The starting design is a 125-residue nanobody modelled against an oxidoreductase from Enterobacteriaceae. None of these binders has been made or assayed, so every structure and outcome is a computed prediction.

Target: MSQVLLTGATGLVGGHLLRLLQNEPRISTIAAPTRRPLAPAEGVFNPHDPQLTDALAQVVDPVDIVFCCLGTTRREAGSKEAFVHADYTLVVDTALTGKRLGAQHMLVVSAMGANAHSPFFYNRVKGEMEAALIEQDWPRLTIARPSMLSGEREKKAGQ

Starting nanobody, numbered sequentially rather than by an antibody scheme: QVQLVESGGGSVQAGGSLRLSCAASGQISPDAEVGWFRQAPGKEREGVAALSVGDGDTYYADSVKGRFTVSLDNAKNTVYLQMNSLKPEDTALYYCAALLPDISIGGLPFSITYWGQGTQVTVSA

Co-folded model of the target and the binder:
């Protein structure tokens, strides 16, 4: 039976993952810290605080697996500082919380163009976030880069 | 959808200048980033310069800083790369690119990069 730390549960990907985890017989509990409250659910501990770091601090039980589904929406495109905070700082905070609580596995949602040497700010921040996680030397680190095909291949958009 | 067409490549002697143009056929939103990459024979493609459309912030690779300038003419929907003090090491195929970072599909934030077909720059010693 595994204990999970999940960040980003109010987003689309994180919400889907929360539902999948609730139905997984090998998962005993889910700590899902959020900025705003989730609907109550059995087996889900949902500390919530407008400052996600403070909600993270309320997770004190051992964790086996970290799932980080944090990422920006359109509301953060207008501020580089807000993007760095959401897509880099809070991701690293999630990872450090999980490591402190004993987690050996982390999965993070990144982006296809992530590259710390990119001239594009968005891709560079995502790449720097990935590099920071790699430097933490996780026994198992999974970096998921969601595939979205541009105008050359549009079948993803039809799903 | 954005289509990008580069022009202005060619051959110059070291110390010379060239100006590359990238005409965009579509709206470049204020959230977009536009810029230039290059690929020399036997090397991986590298970022050269970029500009954030909404705030005008620029980025330059260390190897070109002080010599190259990226700019955007909104009226012409065209991205420029002014290349001064060219060196043989600048020889490469130069690509224009545009990143649209906040494409939402099913509530998920994706980014799309559109690429031009490239224009050759050759700098002889």
């Amino acid at each position: 039976m595994s204990q999970v730390l999940l960040t980003g549960a109010t987003g689309l990907v994180g919400g889907h993952l929360l539902r999948l985890l609730q139905n997984e017989p090998r998962i005993s509990t889910i700590a899902a810290p959020t900025r705003r409250p989730l609907a109550p659910a059995e087996g889900v501990f949902n500390p919530h605080d407008p400052q996600l770091t403070d909600a993270l601090a309320q997770v004190v039980d051992p964790v086996d697996i970290v799932f980080c589904c944090l990422g920006t929406t359109r509301r953060e495109a207008g501020s580089k500082e807000a993007f760095v905070h959401a897509d880099y700082t809070l991701v690293v905070d999630t990872a450090l919380t999980g490591k402190r609580l004993g987690a050996q596995h982390m999965l993070v949602v990144s982006a296809m163009g992530a590259n710390a040497h990119s001239p594009f700010f968005y891709n560079r921040v995502k790449g720097e976030m990935e590099a920071a996680l790699i430097e933490q030397d996780w026994p198992r680190l999974t970096i998921a880069r969601p595939s979205m095909l541009s105008g050359e291949r549009e079948k993803k958009a039809g799903q | 959808q954005v289509q990008l067409v580069e022009s202005g490549g060619g051959s110059v002697q070291a110390g010379g200048s060239l100006r590359l143009s990238c005409a965009a056929s579509g709206q470049i939103s204020p959230d977009a980033e536009v810029g230039w990459f290059r690929q020399a024979p036997g090397k991986e493609r590298e970022g050269v310069a970029a500009l954030s459309v909404g705030d005008g912030d620029t980025y330059y690779a260390d190897s070109v800083k002080g010599r190259f300038t990226v700019s955007l003419d909104n009226a012409k929907n065209t991205v420029y790369l002014q290349m001064n003090s060219l060196k043989p090491e600048d020889t490469a195929l130069y690509y224009c690119a545009a990143l649209l970072p906040d494409i939402s599909i099913g509530g998920l934030p994706f980014s799309i990069t559109y690429w031009g077909q490239g224009t050759q720059v050759t700098v002889s010693a």

The nanobody's Phe37, Ala50, Ala97 and Leu99 surround the target's Phe120, while its Glu33 hydrogen-bonds to the backbone of target Phe121 and Tyr122. In CDR2, Asp55 and Asp57 pair with target Lys80, and CDR3 extends across target Val13, Thr72, Pro146 and Met148.

## Positions 31, 52 and 111

What does Asp31Asn/Ser52Asp/Ser111Gly do?

Result: The mutant is predicted to bind more tightly and becomes the running best. In CDR1, Asn31 gains contact with target Arg74. In CDR2, Asp52 replaces a hydrogen bond to target Lys80 with salt bridges to both Lys80 and Arg74. In CDR3, Gly111 trades packing against target Tyr122 for a backbone hydrogen bond. Any of these could contribute.

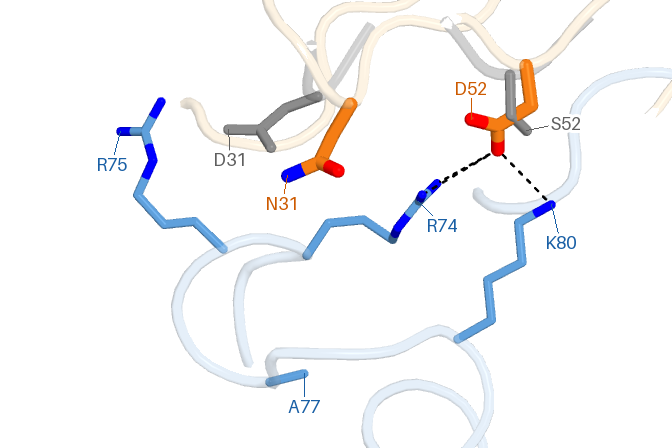
Ser52Asp and Asp31Asn near target Arg74 and Lys80, with old side chains gray, new ones orange and target residues blue. These views use one predicted model apiece and draw its polar contacts as dashes; a bond that most other predictions lack is treated as absent in the text.

## Positions 52, 102 and 103

How does Asp52Gln/Asp102Ser/Ile103Phe compare?

Result: It is a poorer predicted binder. Gln52 rests on target Phe121 without the salt bridges, and CDR3's Ser102 loses aspartate's bonds to target Arg74 and Arg75. Phe103 only grazes the target, and the nanobody shifts. Removing acids beside a basic patch may be the cost.

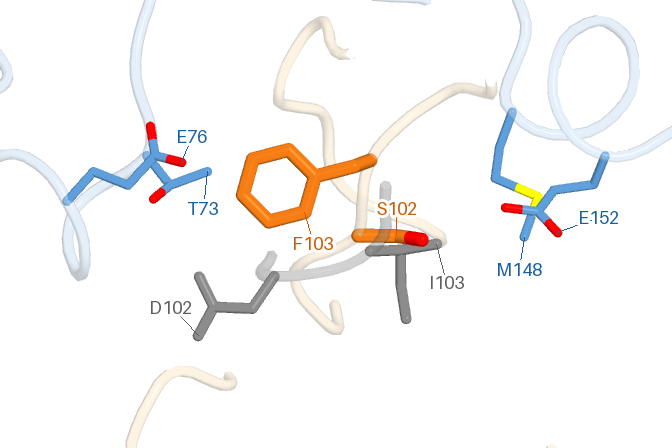
Asp102Ser and Ile103Phe near target Thr73 and Glu152, with the old binder overlaid on the new pose.

## Position 110

Does Phe110Val matter?

Result: Predicted binding is about the same. This CDR3 side chain moves from target Met148 to Pro146, so a smaller hydrophobic group seems to serve equally well.

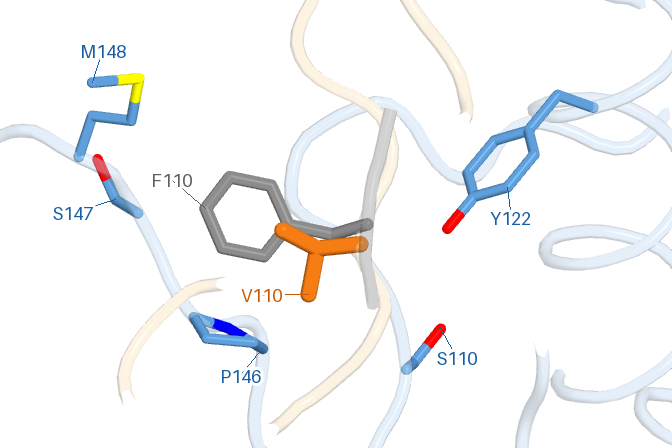
Phe110Val beside target Pro146 and Met148.

## Positions 52, 103 and 111

What follows from Asp52Val/Ile103Val/Gly111Ile?

Result: The mutant is expected to be a weaker binder. Val52 cannot form salt bridges, and Val103 remains clear of the target. Ile111 lies against target Tyr122 and bonds to the backbone of Gly151, but the nanobody shifts and its Leu99 and Pro101 leave Tyr122.

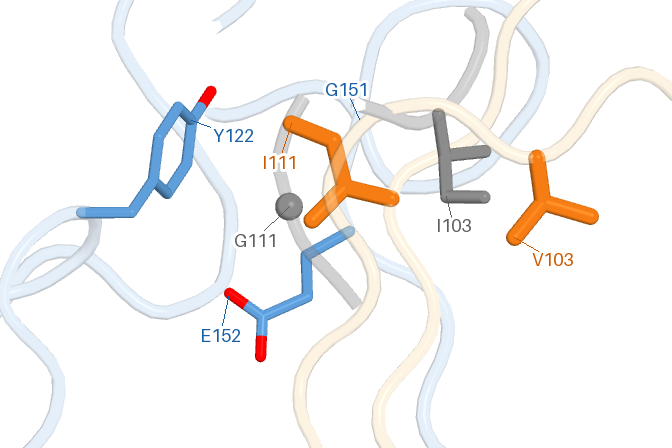
Gly111Ile and Ile103Val near target Tyr122 and Gly151.

## Positions 104 and 110

What about Ser104Arg/Phe110Val?

Result: This is a better predicted binder and the new running best. Where serine made no lasting contact, Arg104 reaches from CDR3 to form a salt bridge with target Glu76. Val110 again meets target Pro146; since it was neutral alone, the arginine probably supplies the gain.

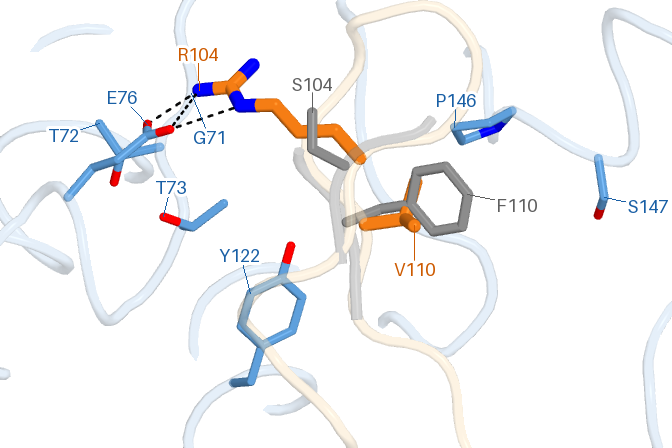
Phe110Val and Ser104Arg with target Pro146 and Glu76.

## Positions 31 and 52

How does Asn31Ser/Asp52Trp fare?

Result: It is predicted to bind more weakly. Residue 31 moves from target Arg74 to Arg75, and Trp52 leans on Arg74 in place of aspartate's salt bridges. The nanobody's Asp55 also loses target Lys80, which may reflect crowding by the large ring.

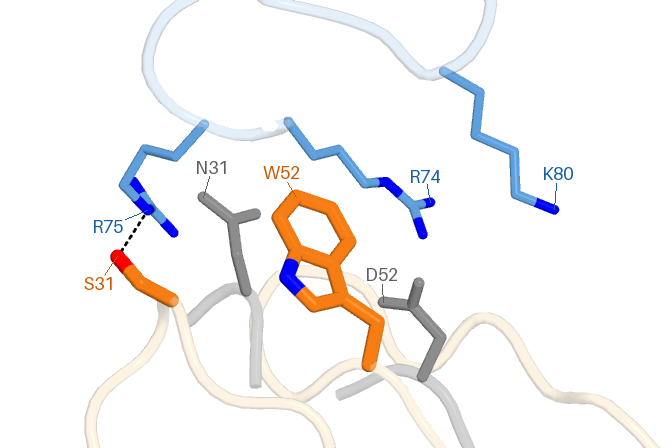
Asp52Trp and Asn31Ser among target Arg74, Arg75 and Lys80.

## Positions 101, 105 and 111

What comes of Pro101Asn/Ile105Leu/Gly111Asp?

Result: Little changes in predicted binding. Asn101 keeps proline's contacts with target Arg74 and Tyr122, and Leu105 reaches target Met148. Asp111 exchanges glycine's hydrogen bond for bonds to the backbone of target Met112 and Gly113, perhaps compensating for the added side chain.

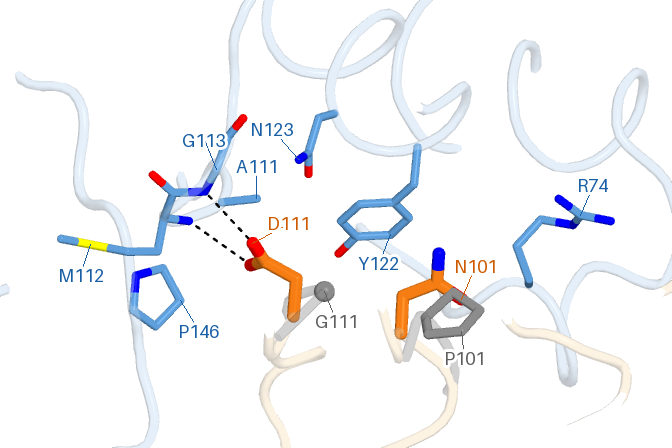
Gly111Asp and Pro101Asn near target Arg74, Met112, Gly113 and Tyr122.

## Position 59

What is the effect of Tyr59Glu?

Result: The mutant is a comparable predicted binder. This CDR2 residue keeps touching target Pro119 and adds a salt bridge to Arg124, while the nanobody's Pro109 loses target Gly71 and Thr72. A new charge pair does not guarantee a gain.

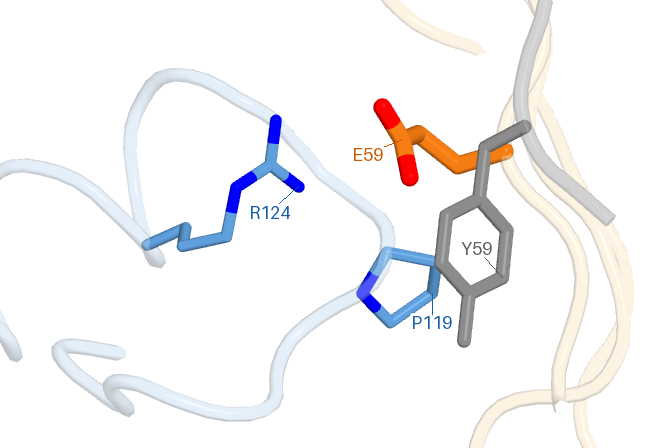
Tyr59Glu beside target Pro119 and Arg124.

## Positions 52 and 105

Where does Asp52Gly/Ile105Leu stand?

Result: It is expected to bind about as well as the running best. Gly52 gives up the salt bridges to target Arg74 and Lys80, while Leu105 picks up target Met148. Those bridges appear dispensable, so bulk may have mattered more than lost charge in the other replacements of Asp52.

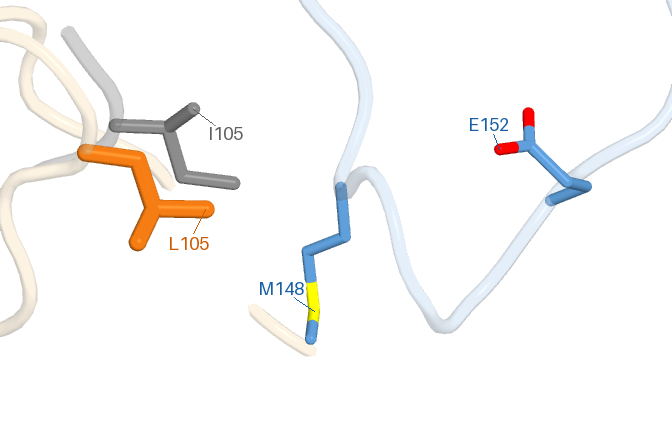
Ile105Leu near target Met148 and Glu152.

## Positions 55 and 111

What happens with Asp55His/Gly111Tyr?

Result: The mutant is a far poorer predicted binder. His55 hydrogen-bonds to target Arg74 instead of pairing with Lys80. Tyr111 presses against target Thr73 and Tyr122, losing glycine's backbone bond. The missing charge, the ring's bulk or both could be responsible.

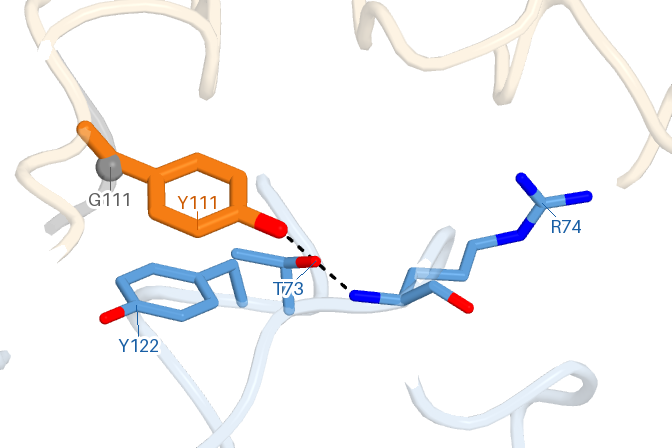
Gly111Tyr near target Thr73, Arg74 and Tyr122.

## Positions 33 and 59

How does Glu33Tyr/Tyr59His perform?

Result: Weaker binding is predicted. Tyr33 stays on target Phe120 and Phe121 and reaches Arg74, but lacks glutamate's hydrogen bonds to the backbone of Phe121 and Tyr122. His59 keeps target Pro119 and adds Arg124. Since position 59 tolerated glutamate, the loss at 33 is the likelier cause.

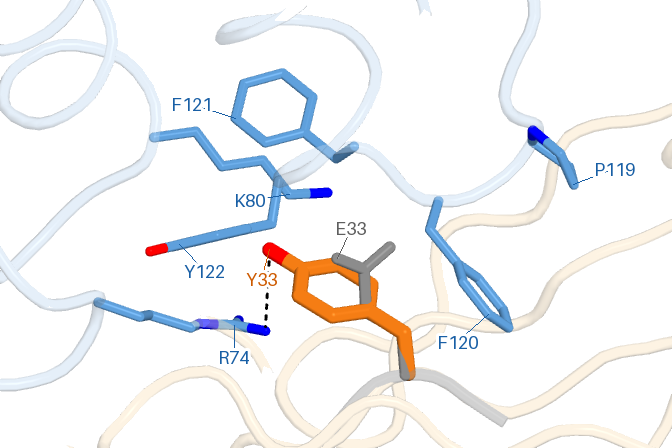
Glu33Tyr among target Arg74, Phe120, Phe121 and Tyr122.

## Position 105

What does Ile105Leu do alone?

Result: Predicted binding is essentially unchanged. Leucine touches target Met148 more steadily than isoleucine, to no evident benefit. It is therefore unlikely to have masked a large loss from Asp52Gly.

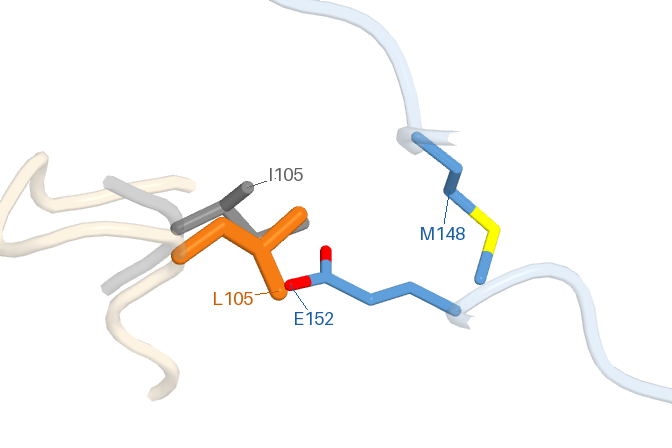
Ile105Leu beside target Met148 and Glu152.

## Positions 34, 50 and 59

Does Val34Pro/Ala50Gly/Tyr59Phe make a difference?

Result: The prediction stays about level. Pro34, like valine, only brushes target Phe120. Gly50 surrenders most of alanine's packing against target Pro119 and Phe120, while Phe59 spreads onto target Ser118 and Arg124. These changes may offset each other.

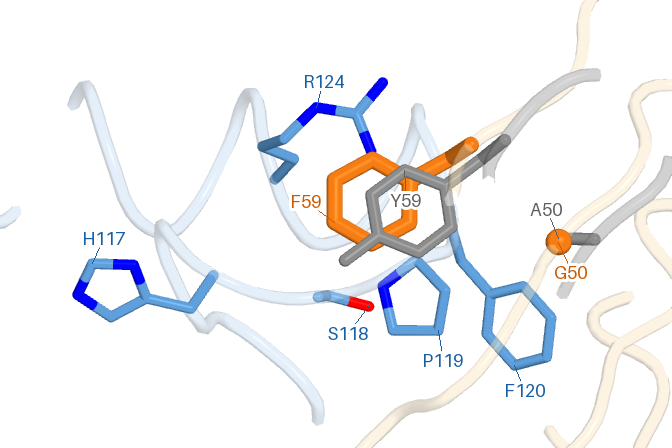
Tyr59Phe and Ala50Gly near target Ser118, Pro119, Phe120 and Arg124.

## Positions 109, 111 and 113

What of Pro109Ile/Gly111Pro/Thr113Ile in CDR3?

Result: A weaker binder is expected. Ile109 keeps target Thr72 and Thr73 but loses Gly71 and a backbone bond to Tyr122. Pro111, which has no amide hydrogen, also loses its bond to Tyr122. Ile113 settles against target Phe120, but added packing apparently cannot make up for the altered loop.

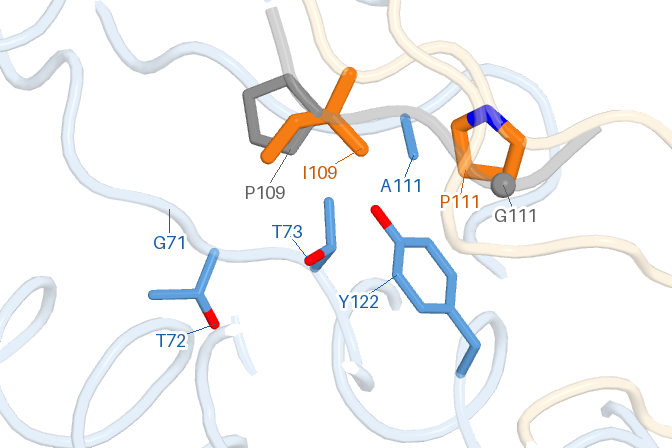
Pro109Ile and Gly111Pro near target Gly71, Thr72, Thr73 and Tyr122.

## Position 100

How does Leu100Asp turn out?

Result: The mutant is expected to be a stronger binder and becomes the running best. Neither side chain at this CDR3 position steadily touches the target, so contacts do not explain the gain. An effect on loop shape or overall charge is possible.

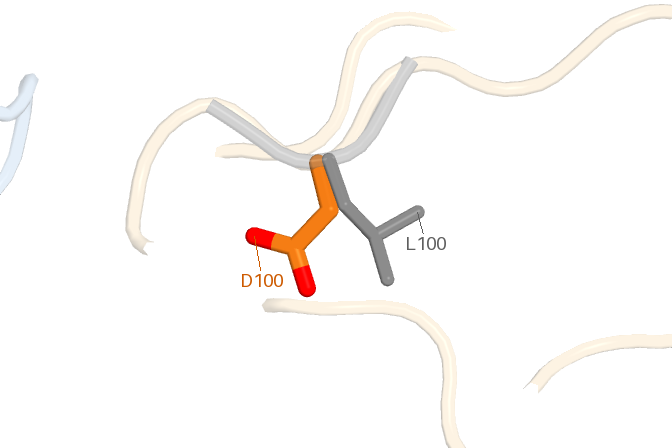
Leu100Asp, with no target residue close enough to be drawn.

## Positions 59 and 106

What does Tyr59Ser/Gly106Asp bring?

Result: It is predicted to bind about as tightly. Ser59 still meets target Pro119, suggesting that no ring is needed. In CDR3, Asp106 merely skims target Leu12 and Val13, as glycine did.

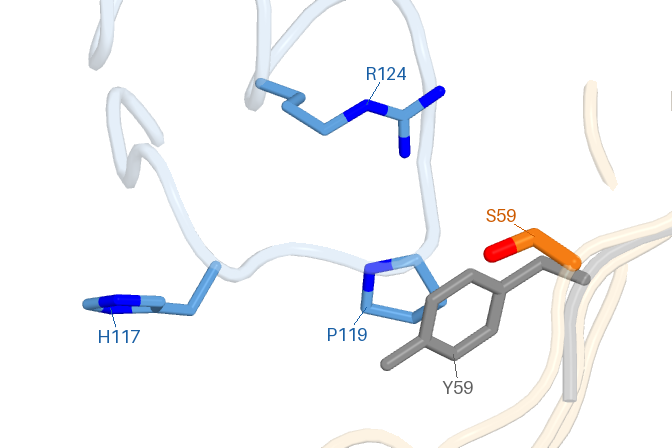
Tyr59Ser near target His117, Pro119 and Arg124.

## Position 99

What does Leu99Phe change?

Result: This is a poorer predicted binder, so the running best stays. The ring keeps leucine's contacts with target Phe120 and Tyr122 and adds Asn123, but the nanobody's Gly111 loses its backbone bond to Tyr122. The larger side chain may overfill this spot.

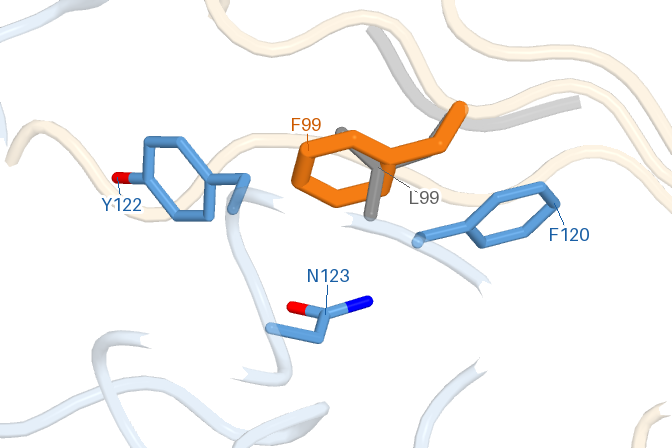
Leu99Phe against target Phe120, Tyr122 and Asn123.

## The final design

The best design carries Asp31Asn/Ser52Asp/Leu100Asp/Ser104Arg/Phe110Val/Ser111Gly. It is predicted to bind far more tightly than the start, with a confidently modelled interface.

Final nanobody: QVQLVESGGGSVQAGGSLRLSCAASGQISPNAEVGWFRQAPGKEREGVAALDVGDGDTYYADSVKGRFTVSLDNAKNTVYLQMNSLKPEDTALYYCAALDPDIRIGGLPVGITYWGQGTQVTVSA

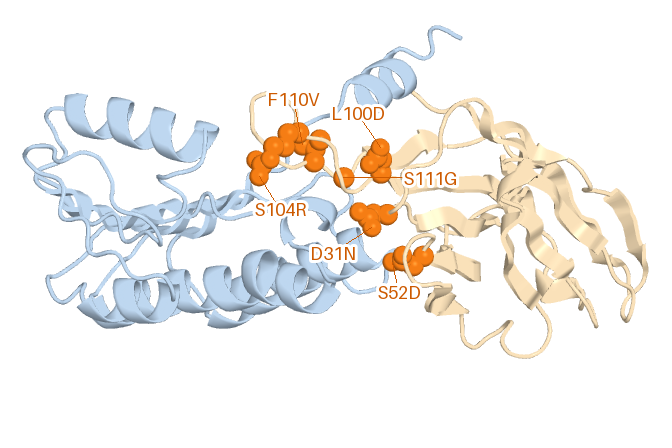
The final complex, with the target pale blue, the nanobody pale orange and side chains that differ from the start as orange spheres.

## What this target wants

The predictions favor a snug fit around target Pro119 to Tyr122. The nanobody's Phe37, Ala50, Ala97 and Leu99 supply the packing, while Glu33 and Gly111 supply hydrogen bonds. Further along CDR3, hydrophobic residues at 108, 110 and 112 cover target Val13, Pro146 and Met148.

They also favor complementary charges: aspartates at nanobody positions 55, 57 and 102 face the target's Arg74, Arg75 and Lys80 patch, and Arg104 meets target Glu76. Position 52 suits aspartate or glycine, and aspartate is preferred to leucine at 100 for reasons that remain unclear. Positions 59, 105 and 110 tolerate the substitutions tried, with little to gain.

The predictions argue against phenylalanine at 99 and, less certainly because these changes came in combinations, against larger side chains at 52, bulky residues or proline at 111, and losing the acids at 33, 55 or 102.